Engineer: The target is the DNA repair protein RecO from a Patescibacteria bacterium, and the binder is a 91-residue minibinder.
Target sequence: MQSWTTEAIVLKRVNVGESDRVVTVLTPDEGKLVCIAKGVRKMNSTQRAYLEPGNHITLHLRKTKTLPIISQAQLLNQFSEAKQQLKRVKQVFEVLELSDVLFVENVEDEDGFHQVRQILEILNTSPSGFKDVQDRLNTLFTHMGYQDLHDTNYTSILEYASAVAERPVRSYDFLSVRHKDVVK
Starting binder sequence: SKKFWEEALEEIKEAAKTGDGAQLADALISRIFQQNDEKLAELAEKADEVLDQLEDDEELSEEEQKKRDKKVFKEVYEILKEAYEIWLKKQ

Predicted structure:
Amino acid sequence: MQSWTTEAIVLKRVNVGESDRVVTVLTPDEGKLVCIAKGVRKMNSTQRAYLEPGNHITLHLRKTKTLPIISQAQLLNQFSEAKQQLKRVKQVFEVLELSDVLFVENVEDEDGFHQVRQILEILNTSPSGFKDVQDRLNTLFTHMGYQDLHDTNYTSILEYASAVAERPVRSYDFLSVRHKDVVK
Amino acid sequence: SKKFWEEALEEIKEAAKTGDGAQLADALISRIFQQNDEKLAELAEKADEVLDQLEDDEELSEEEQKKRDKKVFKEVYEILKEAYEIWLKKQ
């Protein structure tokens, strides 16, 4: 039996069957990771609350032939100050969507993980406007191997992200991604 | 806070008229789940299932999809409003 623990930022979750959730997280040692929380929808547990998008957690995982199973999650930071302002909540979710687009499954990226964590910390604590976040998102783009936004014809990080991903990443799209299982 | 929810509900109410608001709706549902309350979680699950109806359907025209989306956001708004009222009673 292989089990391990990792820091994670929850990017999204999708309901599966009657009681389960597939949870996509960003981790330092395994990049973007897709996991399953069994039974979490049927039980009133702190685990359900901790596994919501935008939370920074410690995640306990058990390896399987398919998706790792989440055995336990512990909250590190829920970024509660950002949750006091509707504008900031929207920005957090935009960052999560962008991260889901940019990061590759199962590819180690400790520096990229910490860049996303720092962006969430800024959204949580800084009175600064979107420009500070935009500059850091551009740094994340170049970290991932894409051109600096200023060297492109795009005027918006979200437009650039959409072009790179070859799909929409605007806030008007559904956050519930249409994937019902792990089939690739 | 009460101010946050009142502003958010007003925007979801506007989404019921325009058909736009999926990201906000998902964020609010997430906040409800984070209350760790069984009744609120039941409402959040219901809203989440309704919101899932926003999936693309290529058999629908863009106008038909927008009409469906407005209906979905109206249902989501009513559920989120009920959750807010329950949350208020617990404050």

Analyst: Every structure and every outcome discussed here is computed by a prediction model; none has been measured in an assay.

Engineer: The first step changes three binder residues at once: E7->Q/D26->A/E45->V, one on each of helices 1, 2 and 3. What do the old residues touch?

Analyst: Binder E7 only grazes the target's L86, and D26 rests against L175. E45 does the most, forming salt bridges with the target's R21 and R41. With all three edits, predicted affinity falls sharply, and the starting design remains the incumbent. The model no longer settles on a placement it trusts, so no new contacts can be read. A likely contributor is valine at 45, which cannot pair with two arginines, but the edits are not separated.

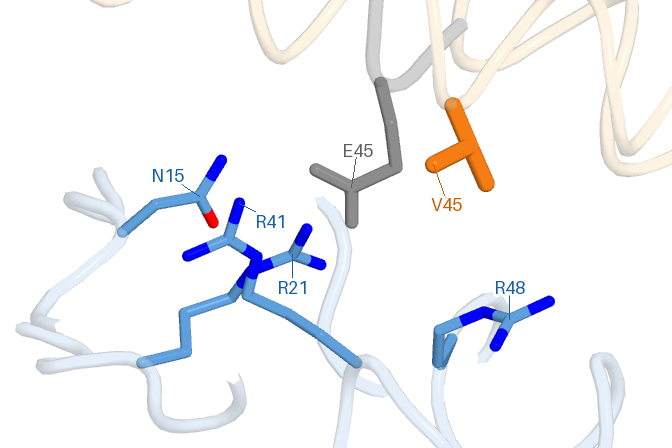
E45->V in close-up: old side chain gray, new one orange, target residues N15, R21, R41 and R48 blue. Dashes in these pictures mark polar contacts in a single prediction; only those that persist from model to model count as bonds in the text.

Engineer: Next, from the same incumbent, D26->F/F33->E, both on helix 2.

Analyst: D26 still leans on the target's L175, while F33 lies against R21, R48 and E52. The pair is predicted to be harmful, and the incumbent stays. The binder shifts on the target: F26 now rests on R13, and E33 forms a salt bridge with R48. That new charge pair is apparently not enough to make up for what the shift and the lost phenylalanine cost. Which edit does more of the damage is unknown.

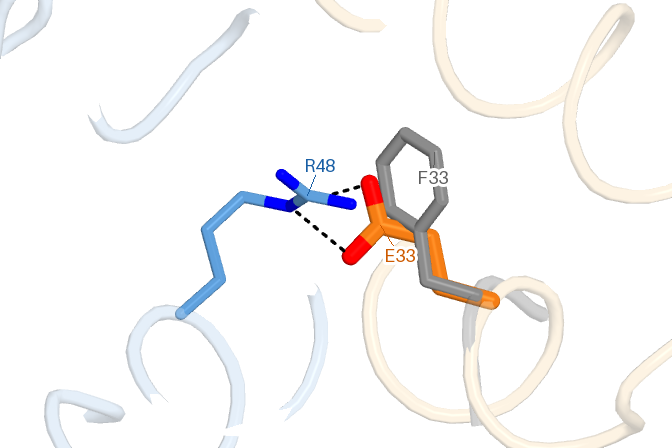
F33->E in close-up, with the old binder laid onto the new pose and target residue R48 drawn.

Engineer: Now a single edit on helix 4: E85->K.

Analyst: E85 has no steady contact with the target. Even so, predicted binding is improved, and E85->K is carried forward into a new incumbent. K85 does not touch the target either. The one contact gained is elsewhere, a hydrogen bond from binder Q23 to the target's E97. The contacts do not explain how a lysine so far from the interface would bring that about.

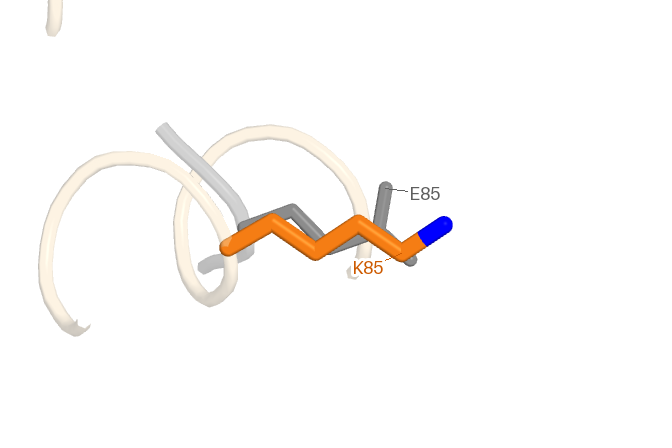
E85->K in close-up; no target residue is close enough to be drawn.

Engineer: On that incumbent, the step is F4->H/E38->S/E45->W: one edit on helix 1, two on helix 3.

Analyst: F4 packs on the target's Q85, L86 and V89. E38 hydrogen-bonds to S45 and pairs with R48, and E45 bridges R21 and R41. Predicted affinity falls by a large margin, so the incumbent is kept. H4 moves to Q84 and Q85, S38 holds nothing steadily, and W45 packs broadly on N15, R21, V40, R41 and R48. The likely problem is that tryptophan offers surface but no negative charge to a cluster of arginines, though the other two edits may share the blame.

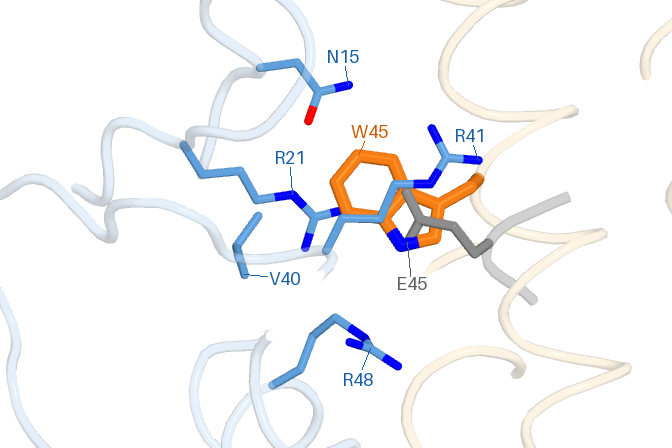
E45->W in close-up, with target residues N15, R21, V40, R41 and R48.

Engineer: A single edit again, on helix 4: V72->A.

Analyst: V72 has no steady target contact, and neither does its replacement. Predicted binding is nonetheless reduced, and the edit is dropped. The interface contacts do not account for this. One possibility is that the smaller alanine weakens packing inside the binder itself.

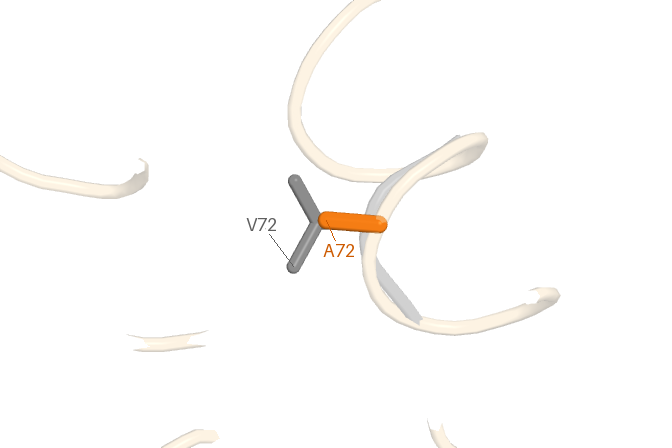
V72->A in close-up, with the old binder laid onto the new pose; no target residue is close enough to be drawn.

Engineer: Then F33->M, alone, on helix 2.

Analyst: In the incumbent, F33 packs on the target's R13, R21, R48 and E52. The swap is predicted to be harmless but no gain, so the incumbent stays. M33 keeps only E52. Around it, binder Q34 gains a hydrogen bond to N55, E38 packs on S45, and E45 adds a salt bridge with R48, while S30 loses its packing on E52. The gains probably offset the losses, which suggests that an aromatic ring is not essential at 33.

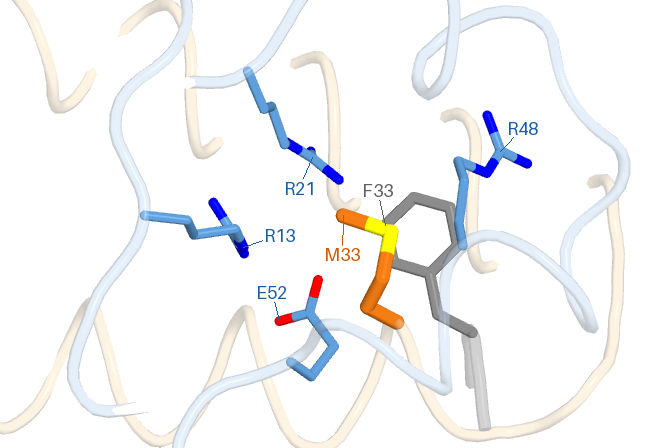
F33->M in close-up, with target residues R13, R21, R48 and E52.

Engineer: Three edits next: E11->R on helix 1, with E45->D/E49->G on helix 3.

Analyst: All three old residues are acids paired with basic target residues: E11 with K90, E45 with R21 and R41, E49 with R41. E11 also packs on L86. The combination is predicted to be very harmful, and the incumbent is unchanged. R11 now sits near K90, D45 reaches only R41, and G49 touches nothing steadily. Placing positive beside positive at 11 is a plausible cause, but the lost pairings on helix 3 could matter as much.

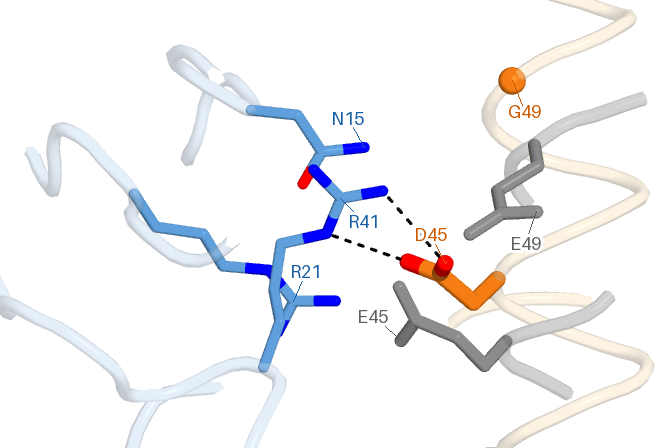
E45->D and E49->G in close-up, with target residues N15, R21 and R41.

Engineer: And F4->W/F33->E/E45->T?

Analyst: F4 covers the target's Q85, L86 and V89; F33 covers R13, R21, R48 and E52; E45 bridges R21 and R41. Predicted binding is strongly reduced, and the incumbent holds. Once more no trustworthy placement emerges, so there are no new contacts to interpret. Three contact residues change together, and nothing here tells their effects apart.

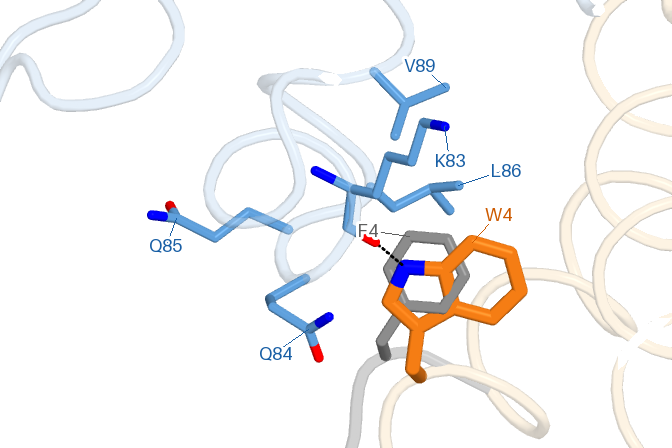
F4->W in close-up, with target residues K83, Q84, Q85, L86 and V89.

Engineer: Now A27->Q on helix 2 with N36->F in the loop after it.

Analyst: A27 packs on the target's F93, and N36 lightly brushes S45, T46 and A49. Predicted affinity is essentially unchanged, so neither edit is carried forward. Both new residues touch more: Q27 reaches V89, K90 and F93, and F36 packs on T46, A49 and Y50. Against that, E11 loses its packing on L86 and S30 its packing on E52, which may cancel the benefit.

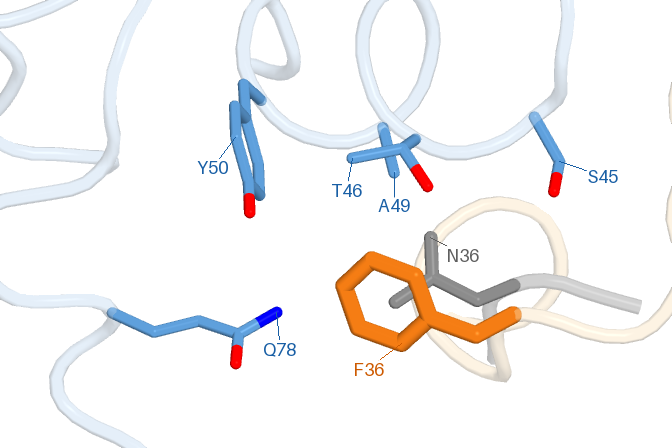
N36->F in close-up, with target residues S45, T46, A49, Y50 and Q78.

Engineer: Helix 3 takes three edits: E38->D/E45->S/D52->Y.

Analyst: E38 hydrogen-bonds to the target's S45 and pairs with R48, E45 bridges R21 and R41, and D52 only skims N15. Together the edits make predicted affinity drop steeply, and the incumbent remains. Y52 does gain packing on V14 and N15, but D38 is left with a faint touch on S45, and S45 of the binder has no steady contact. Losing negative charge opposite the arginines probably outweighs the tyrosine's added surface.

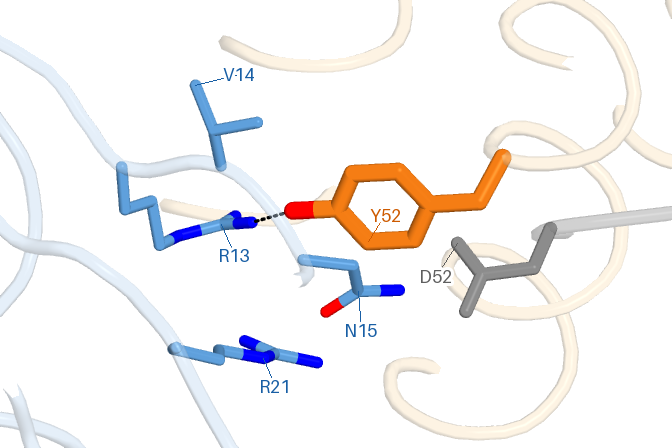
D52->Y in close-up, with target residues R13, V14, N15 and R21.

Engineer: Back to helix 2, with L28->V/R31->V.

Analyst: L28 has no steady target contact. R31 packs on the target's K83 and hydrogen-bonds to its backbone. The pair is predicted to be helpful, and both edits join the incumbent. V28 just grazes L86, while V31 packs on K83 and V89. A likely reason is that valine removes a positive charge from beside K83 and suits the greasy V89, though L28->V was not tested apart. Some contacts are lost too, including Q23's hydrogen bond to E97.

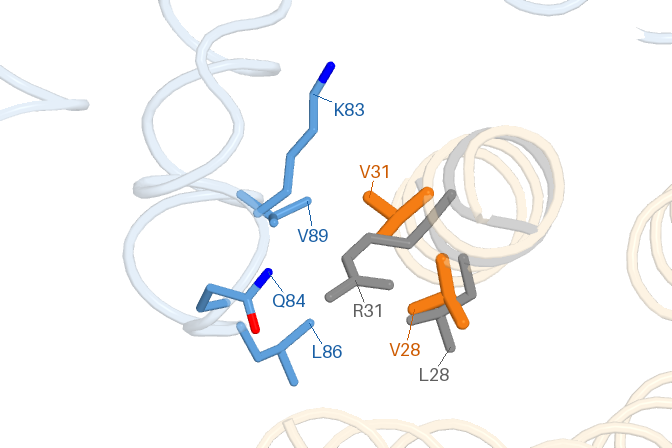
R31->V and L28->V in close-up, with target residues K83, Q84, L86 and V89.

Engineer: On this newer incumbent: A27->Q/F33->Q on helix 2 and F73->L on helix 4.

Analyst: A27 touches the target's F93, F33 packs on R48 and E52, and F73 has no steady target contact. Predicted binding is improved again, and all three edits are carried forward. Q27 stays on F93. Q33 keeps the packing on R48 and E52 and adds a hydrogen bond to R48, a sensible match for a polar side chain between charged neighbors. L73 still touches nothing on the target, and the share owed to each edit is unknown.

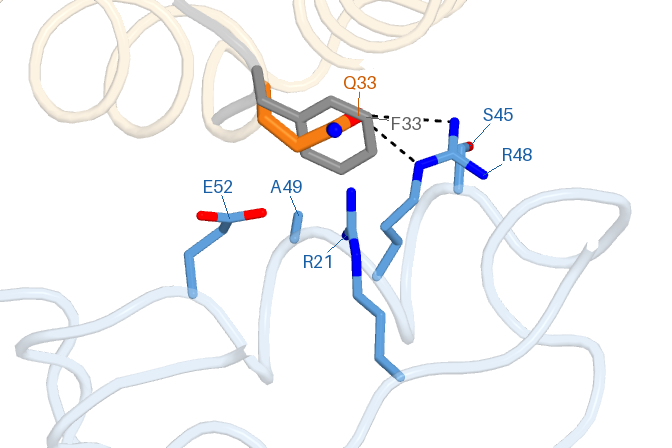
F33->Q in close-up, with target residues R21, S45, R48, A49 and E52.

Engineer: A small single edit on helix 1: A8->S.

Analyst: A8 lightly touches the target's L86, and S8 does the same. Predicted affinity neither rises nor falls appreciably, and the incumbent stays. Binder D48 picks up a salt bridge with R13, with no visible benefit. The two side chains are close in size, which fits the flat result.

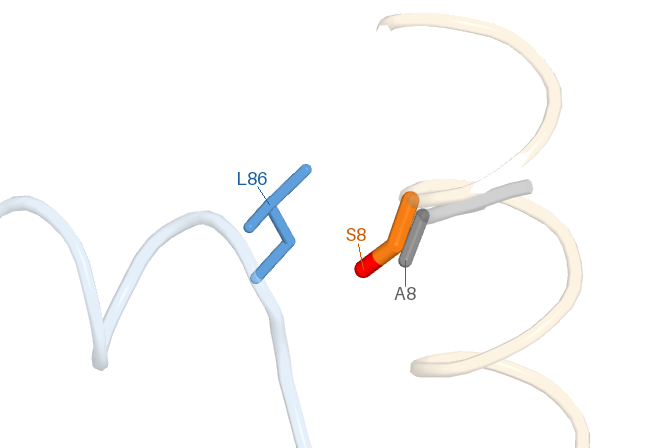
A8->S in close-up, with target residue L86.

Engineer: Two neighbors on helix 2 now: S30->R/Q34->L.

Analyst: S30 hydrogen-bonds to the target's E52. Q34 packs on A49 and E52 and hydrogen-bonds to N55, Q78 and K83. The double edit is predicted to be badly harmful and is not kept. R30 ends up near R13, like charge against like, and L34 keeps packing but has no hydrogen bonds. Leucine's inability to replace those polar contacts is a likely part of the loss; R30 may be another.

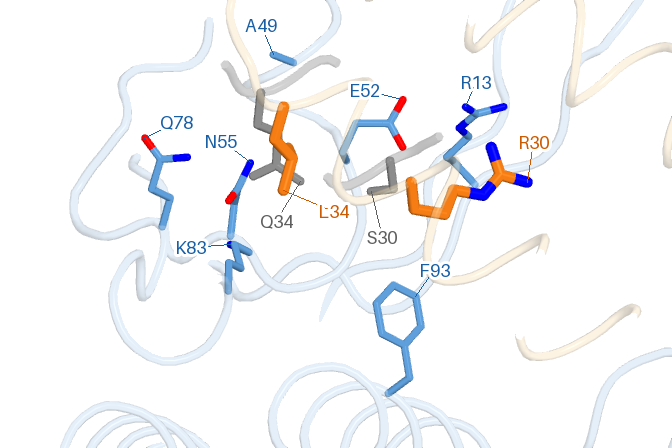
Q34->L and S30->R in close-up, with target residues R13, A49, E52, N55, Q78, K83 and F93.

Engineer: Alone on helix 1, E7->D.

Analyst: E7 packs on the target's L86, and D7 still does. Predicted binding is unchanged, so the incumbent carries on. The shorter acid keeps both the charge and the contact, which probably explains why so little happens.

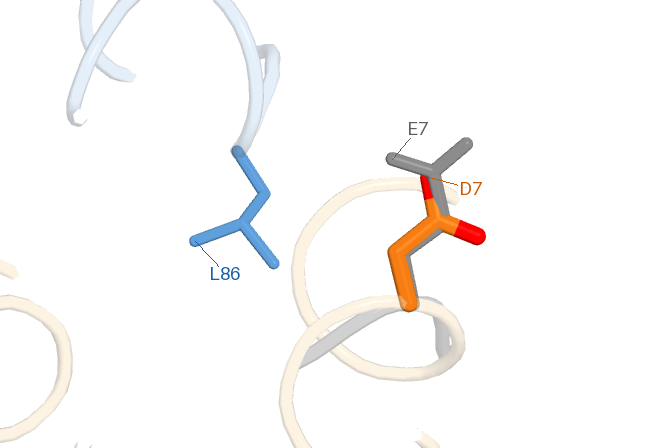
E7->D in close-up, with target residue L86.

Engineer: And V31->K/Q33->Y/Q34->L, all on helix 2?

Analyst: V31 packs on the target's K83 and V89, Q33 hydrogen-bonds to R48, and Q34 hydrogen-bonds to N55, Q78 and K83. Predicted affinity falls heavily, and the incumbent stands. The binder shifts. K31 hydrogen-bonds to the backbone of K83, Y33 to R21, and L34 only packs. Lysine beside K83 sets like charges together, a plausible cost, but the three effects cannot be separated.

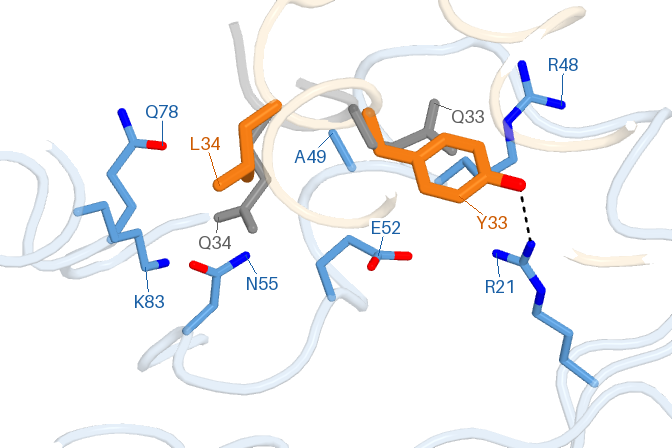
Q34->L and Q33->Y in close-up, with target residues R21, R48, A49, E52, N55, Q78 and K83.

Engineer: So which design finishes best?

Analyst: The incumbent from the A27->Q/F33->Q/F73->L step, which also carries E85->K and L28->V/R31->V. Its predicted binding is far better than the starting design's.
Final binder sequence: SKKFWEEALEEIKEAAKTGDGAQLADQVISVIQQQNDEKLAELAEKADEVLDQLEDDEELSEEEQKKRDKKVLKEVYEILKEAYKIWLKKQ

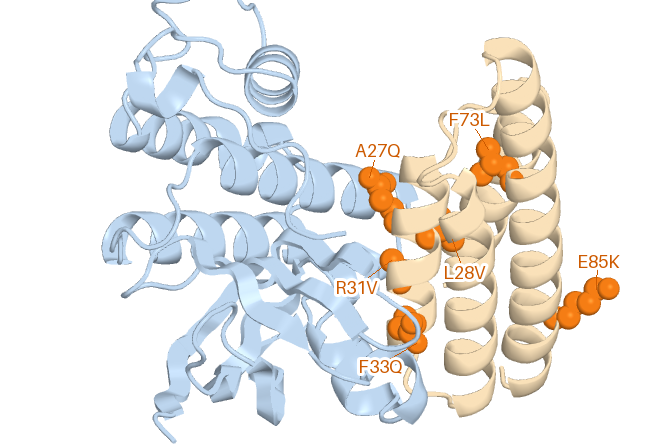
The whole final complex, target pale blue and binder pale orange, with the side chains that differ from the start as orange spheres.

Engineer: What does this target want from a binder?

Analyst: The predictions favor matching two kinds of surface. Around the target's L86 and V89, they favor greasy contact: F4 and V31 supply it, while E11 packs on L86 and pairs with K90. Both replacements of F4, histidine and tryptophan, came in losing groups, so keeping phenylalanine is the cautious choice.

Facing the target's R13, R21, R41 and R48, the predictions favor acids on the binder: D26, E38, E45, D48 and D52. Every step that changed E45 lost heavily, even with aspartate, but always alongside other edits.

Between these regions, polar side chains fit. Q34 is best left able to hydrogen-bond, since leucine there appeared only in losing combinations. Position 33 is more forgiving: methionine alone is neutral, and glutamine belongs to a winning group, while glutamate and tyrosine appear only in losing ones.

The things to avoid are positive charges near K83, K90 or R13, and greasy replacements for residues that pair with arginines. Positions away from the interface deserve care too: V72->A hurts and E85->K helps, though neither residue touches the target.